Engineer: A tryptophan stands out on the loop at the tail of this site, beside a stretch of helices. The target is a DUF2019 domain-containing protein from an unclassified Rhodoblastus, and the binder is a nanobody, numbered sequentially.

Target: MVIKWSQLVIPDLVQEFKQSAMTYYSACDDENFRKQKVKVKHTNKIIEALDCFGAEGRLALVPLLDDPDQGIRVVAAAFLLKRFPEQAIAALEEVRKGPTYFPRMDAWSFLDSYAKGKWCR

Starting binder: QVQLVESGGGLVQPGRSLRLSCAASGYISRINGMAWYRQAPGKQRELVASILAFGFINYADSVKGRFTISRDNGKNTVYLQMNSLKPEDTAVYYCNVIPYDYWGQGTQVTVSS

Predicted complex (target, then binder):
Amino acid sequence: MVIKWSQLVIPDLVQEFKQSAMTYYSACDDENFRKQKVKVKHTNKIIEALDCFGAEGRLALVPLLDDPDQGIRVVAAAFLLKRFPEQAIAALEEVRKGPTYFPRMDAWSFLDSYAKGKWCR
Amino acid sequence: QVQLVESGGGLVQPGRSLRLSCAASGYISRINGMAWYRQAPGKQRELVASILAFGFINYADSVKGRFTISRDNGKNTVYLQMNSLKPEDTAVYYCNVIPYDYWGQGTQVTVSS
């Protein structure tokens, strides 16, 4: 049951990232706070594993900025804002205008915070 | 629809610590992000710290390394641990739910010898 994120290759980590983001927003819709916390933890561990590959790890998330799922787009953009700000901002602006409540609100908060301060990750 | 209650302020000597709390009620399924602002007499309200989804955190330069923002894991409570307090930290501290314009009444922090 326990996934060893550090043992996965980049394509597998990207697939797990997509699944984690979709499940997170489904859990938001269901008001399932426990699952929300689990998927935040999974996503952060996936990012840590991607970072072990150097710049190639984060770069592998860039195609997700065009994913049809708004939840995947917004989470990928958040973790790309520091390194690929122009592309990430464009994706966040698109999601902010979109129909899906929780991704839209997260996009708005990420853009607002990025404009006002430092983005460390 | 969201109500915010700040607490934990007080009068303390320089170099001491305080821990502020903010409880949000109303819409409780998930709060996207929360922030602490402060306003000193005669000054504009300024951002102190924010915490967003997935643990994205920002601090004002003047408090970085001294203040720590945190959340109660998925609950609608946010904290500000304020260490090494200085007289220039004296202000009314407000919490806010990002990106909304909801504010509490604030809690006074006074740092004075």

Analyst: That is the target's Trp119. Every structure and binding verdict here is a computed prediction, not a measurement.

Engineer: The binder's Leu52, in CDR2, rests against target Ser109, Phe110 and Trp119. If I swap Leu52 to Asn, does predicted binding go down?

Analyst: Yes, it drops sharply, and no reliable pose emerges. A polar amide probably suits those aromatic rings poorly.

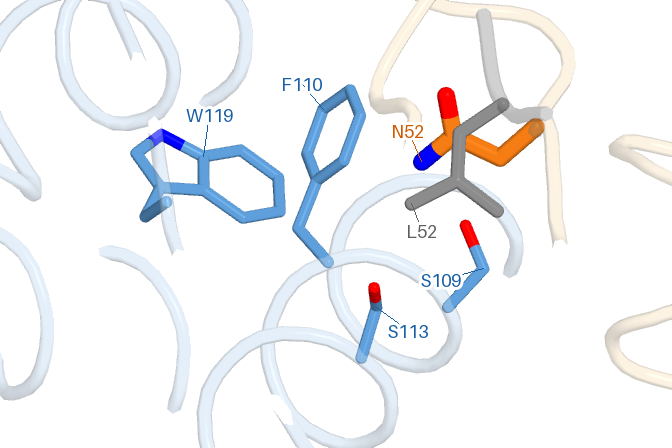
Leu52 to Asn, overlaid on the parent pose near target Phe110 and Trp119, with the old side chain gray, the new orange and the target blue. Throughout, dashed lines are the polar contacts of just the one model drawn; only those that persist from model to model count as bonds in the text.

Engineer: Take Tyr27 to Leu, Ser29 to Gly and Ile98 to Leu. Tyr27 has no steady partner, Ser29 meets target Glu31, and Ile98 meets target Ser109. Is affinity expected to increase?

Analyst: No, little change is expected, so the parent sequence stays. Leu27 remains unengaged, Gly29 grazes target Phe102, and Leu98 brushes target Ser109 and Asp112. These positions seem peripheral.

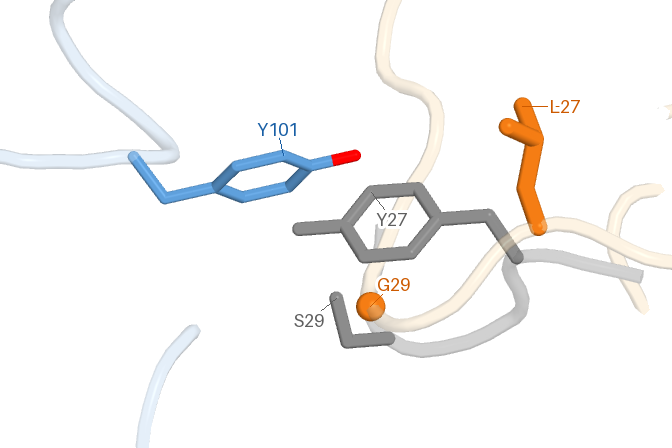
Ser29 to Gly and Tyr27 to Leu near target Tyr101, with the old binder overlaid on the new pose.

Engineer: Gly55 just brushes target Arg121. True or false: Gly55 to Asp costs predicted binding.

Analyst: False, it gains, and this candidate becomes the parent sequence. Asp55 only skims target Val40 and Arg121. Its negative charge may suit the nearby arginine, but no salt bridge appears, so the contacts leave the gain unexplained.

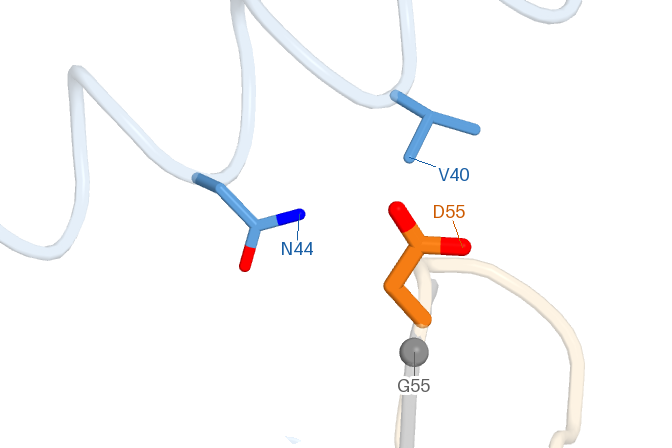
Gly55 to Asp, with target Val40 and Asn44.

Engineer: Phe56 nestles among target Ala78, Phe79, Phe110, Trp119 and Arg121. If I introduce Phe56 to Tyr, does modelled binding fall?

Analyst: Yes, and the swap is dropped. Tyr56 hydrogen-bonds to Trp119 and the Arg121 backbone but leaves Ala78, Phe79 and Phe110, while binder Phe54 loses its backbone bond to Arg121. The hydroxyl apparently draws the ring out of a hydrophobic pocket.

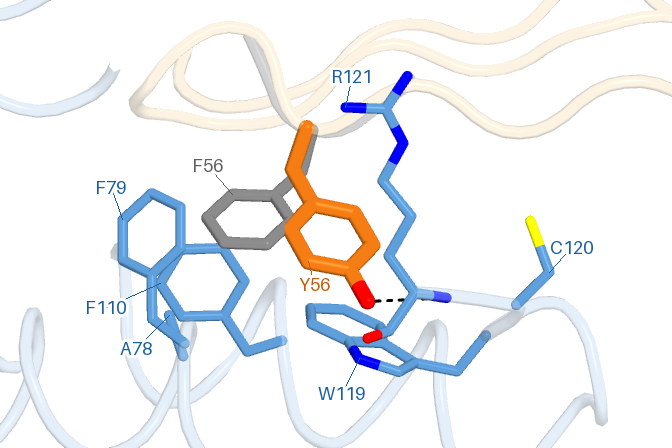
Phe56 to Tyr among target Ala78, Phe79, Phe110, Trp119 and Arg121.

Engineer: Consider Arg30 to Pro, Phe54 to Leu and Pro99 to Gly. Arg30 lies on target Phe102 and Pro99 on target Trp108. Phe54 contacts target Tyr24, Val40, Thr43, Val75 and Phe79, with backbone bonds to Asn44 and Arg121. Should affinity rise?

Analyst: No, a decrease is expected, so we keep the parent sequence. Pro30 retains Phe102, Leu54 keeps only Tyr24 and Val75, and Gly99 disengages. Binder Ala53 gains target Asp106, but Ile98 loses Ser109. Thinner packing may be responsible, though no single swap can be blamed.

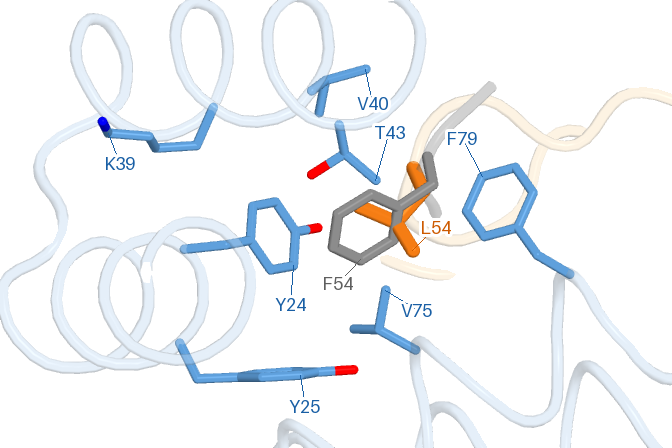
Phe54 to Leu, with target Tyr24, Val40, Thr43, Val75 and Phe79.

Engineer: Tyr59 has no lasting target contact. True or false: Tyr59 to Trp weakens predicted binding.

Analyst: False, it is about the same, and the swap isn't kept. Trp59 finds no partner either, so its bulk probably adds nothing. Binder Asn32 loses its hydrogen bond and packing with target Asp106, at no evident cost.

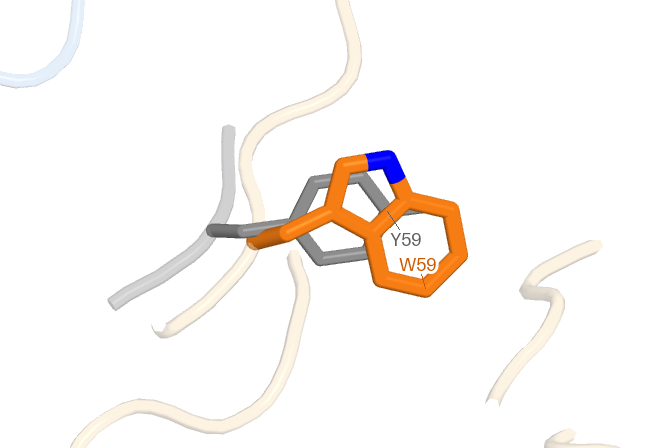
Tyr59 to Trp, with no target residue close enough to draw.

Engineer: Now Phe54 to Leu, Asn58 to Ser and Tyr100 to Leu. Phe54 fills its pocket around target Tyr24. Asn58 leans on target Lys118 and bonds to its backbone, while Tyr100 grazes target Tyr101, Met105 and Trp108. Does predicted binding go down?

Analyst: No, it goes up, and all three swaps enter the parent sequence. Leu54 packs against Tyr24, Val40 and Val75, with a backbone bond to Tyr24. Ser58 keeps the Lys118 bond, and Leu100 settles onto Met105 and Trp108. Binder Arg30, Asn32 and Ala53 also gain contacts with target Tyr101, Phe102 and Asp106, respectively. Smaller side chains may let the loops seat better, but the credit belongs to the set.

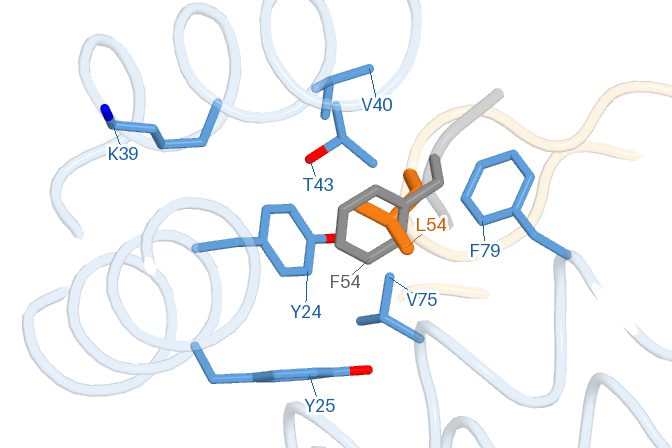
Phe54 to Leu beside target Tyr24, Val40 and Val75.

Engineer: Pro99, in CDR3, now lies against target Met105, Trp108 and Ser109. Is Pro99 to Leu expected to raise affinity?

Analyst: No, it is expected to lower it, so proline stays. Leu99 has the same partners, but binder Ile98 loses Ser109 and Leu100 loses Trp108. Proline's rigid ring probably holds its neighbours in place.

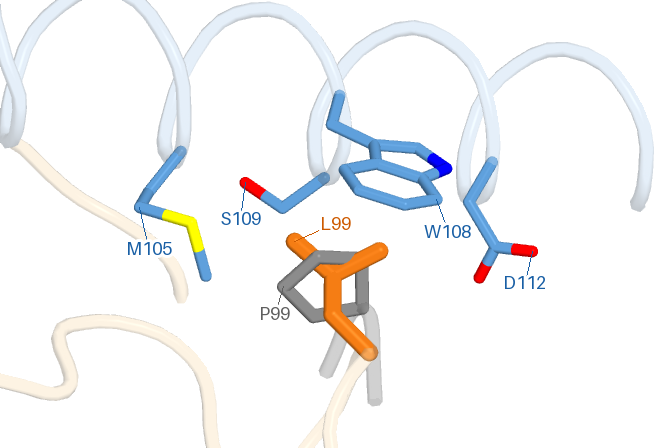
Pro99 to Leu, with target Met105, Trp108, Ser109 and Asp112.

Engineer: Leu54 sits against target Tyr24, Val40 and Val75. True or false: Leu54 to Asn loses modelled binding.

Analyst: True, and heavily, so it is set aside. No dependable pose is found. Asparagine is about leucine's size, which suggests that the pocket needs nonpolar character.

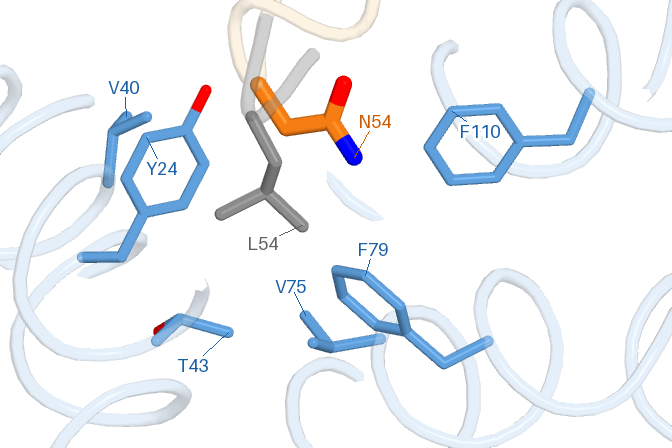
Leu54 to Asn, overlaid on the parent pose near target Tyr24, Val40 and Val75.

Engineer: Take Ile31 to Leu, Ala53 to Asp and Phe56 to Arg. Ile31 skims target Tyr101 and Phe102, Ala53 meets target Asp106 and Phe110, and Phe56 occupies its aromatic pocket. Does predicted binding drop?

Analyst: Yes, steeply, leaving no trustworthy pose, and none is kept. Asp53 might repel Asp106, and Arg56 would bring charge into a greasy pocket near Arg121, but their effects can't be separated.

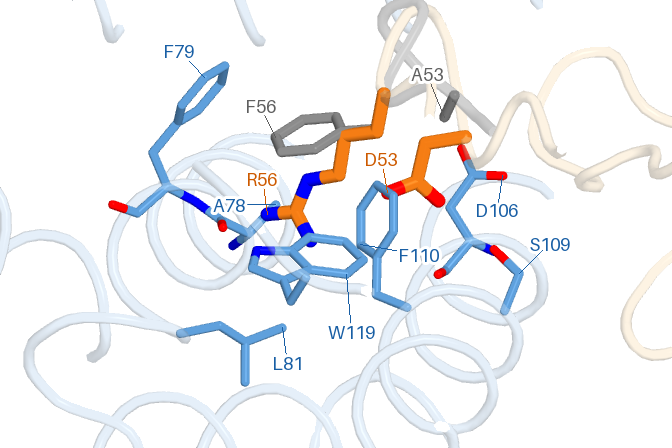
Phe56 to Arg and Ala53 to Asp, overlaid on the parent pose near target Phe79, Asp106, Phe110 and Trp119.

Engineer: Phe56 still touches target Ala78, Phe79, Phe110, Trp119 and Arg121. Is Phe56 to His expected to help affinity?

Analyst: No, a decrease is expected, so phenylalanine stays. His56 keeps those partners, but binder Asn32 loses target Phe102, and Leu54 loses its backbone bond to target Tyr24. As with tyrosine, a more polar ring seems a poorer match.

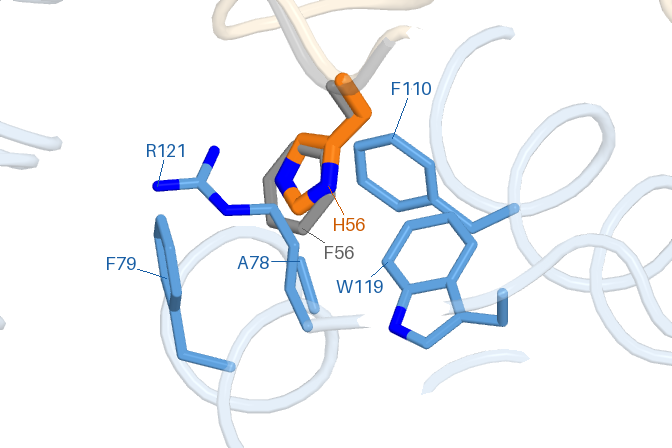
Phe56 to His among target Ala78, Phe79, Phe110, Trp119 and Arg121.

Engineer: Ile57 only grazes target Cys120. True or false: Ile57 to Pro costs predicted binding.

Analyst: True, so it is left out. Pro57 grazes target Arg121 instead, which explains little. Proline may strain the backbone next to binder Phe56.

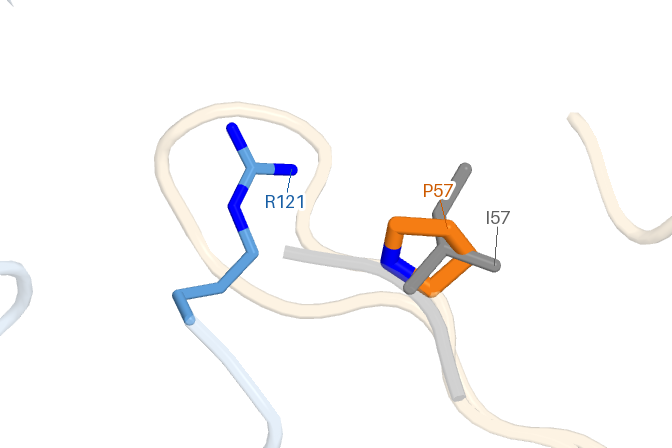
Ile57 to Pro, with target Arg121.

Engineer: Suppose I introduce Leu54 to Gly, Ser58 to Val and Ile98 to Val. Their present partners are the target's Tyr24 pocket, Lys118 backbone and Ser109, respectively. Does modelled binding decline?

Analyst: Yes, drastically, with no credible pose, and the parent sequence stands. Emptying the pocket at 54 is a plausible cause, though the other swaps may contribute.

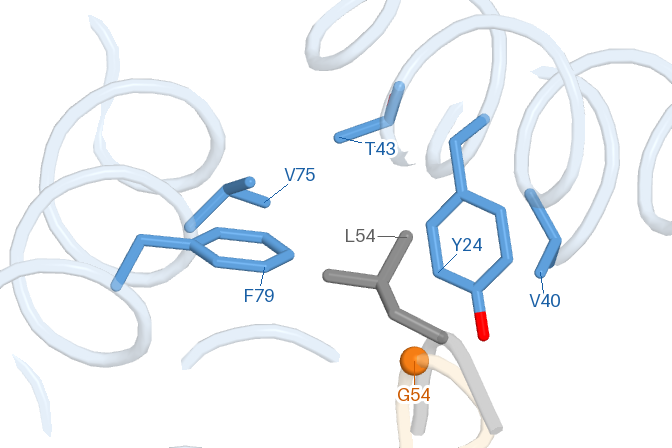
Leu54 to Gly, overlaid on the parent pose near target Tyr24, Val40 and Val75.

Engineer: Ser58 hydrogen-bonds to the backbone of target Lys118. Is Ser58 to Thr expected to increase affinity?

Analyst: No, it should hold roughly steady, and serine stays. Thr58 makes no steady contact, so that bond looks dispensable.

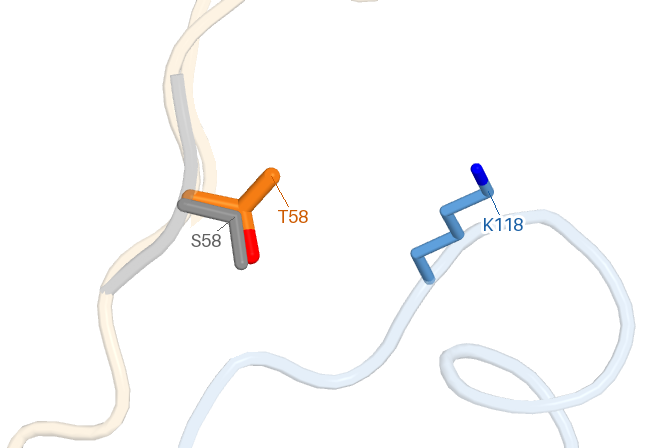
Ser58 to Thr, with target Lys118.

Engineer: Leu100 rests on target Met105 and Trp108. True or false: Leu100 to Met sacrifices predicted binding.

Analyst: False, binding is predicted to be retained, though without a gain leucine stays. Met100 covers the same residues, so either nonpolar chain seems to serve.

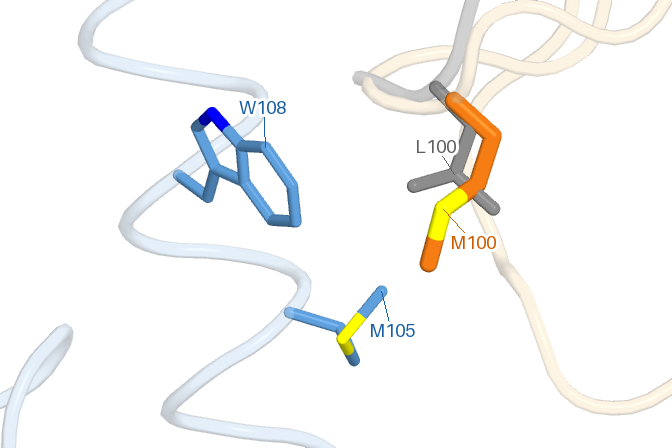
Leu100 to Met, with target Met105 and Trp108.

Engineer: Leu52 still lies against target Ser109, Phe110 and Trp119. With Leu52 to Gly, does predicted binding go down?

Analyst: Yes, severely, so leucine remains. No convincing pose forms. Glycine removes the side chain and asparagine makes it polar, so both probably forfeit the same hydrophobic packing.

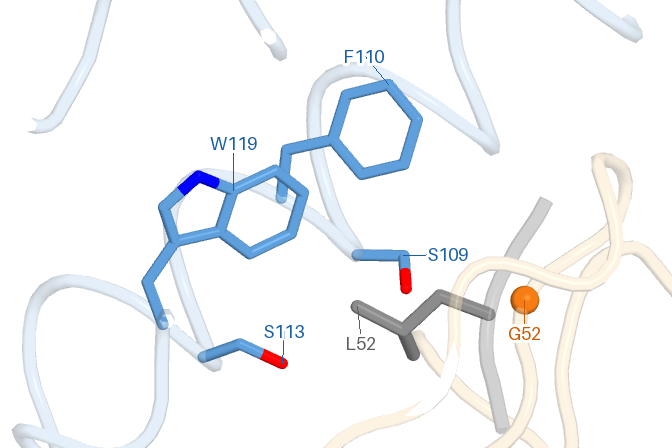
Leu52 to Gly, overlaid on the parent pose near target Ser109, Phe110 and Trp119.

Engineer: Which design comes out best overall?

Analyst: The one carrying Phe54 to Leu, Gly55 to Asp, Asn58 to Ser and Tyr100 to Leu. It is predicted to bind far better than the start, with a confidently modelled interface.

Final binder: QVQLVESGGGLVQPGRSLRLSCAASGYISRINGMAWYRQAPGKQRELVASILALDFISYADSVKGRFTISRDNGKNTVYLQMNSLKPEDTAVYYCNVIPLDYWGQGTQVTVSS

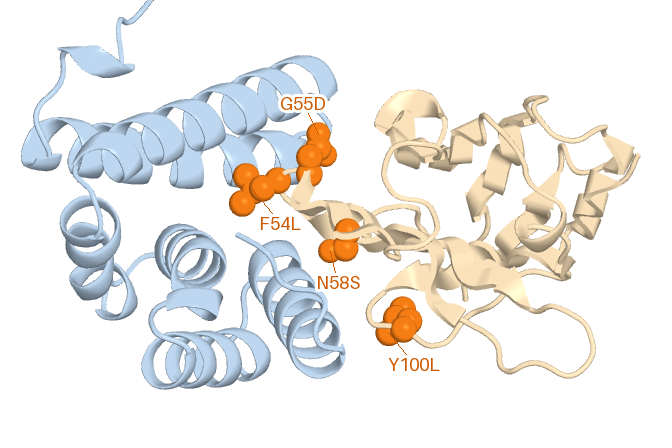
The final complex, with the target pale blue, the binder pale orange and the changed side chains as orange spheres.

Engineer: So what does this target want?

Analyst: The predictions favor a hydrophobic CDR2: leucine at 52 against target Phe110 and Trp119, leucine or phenylalanine at 54 against target Tyr24, Val40 and Val75, and phenylalanine at 56 among target Ala78, Phe79 and Phe110. At the edge, they prefer aspartate to glycine at 55. In CDR3, they favor proline at 99 and leucine or methionine at 100, over target Met105 and Trp108. Positions 58 and 59 look more forgiving. They argue against polar replacements at 52, 54 or 56, glycine at 52 and probably 54, and proline at 57, and against trading hydrophobic packing for extra hydrogen bonds.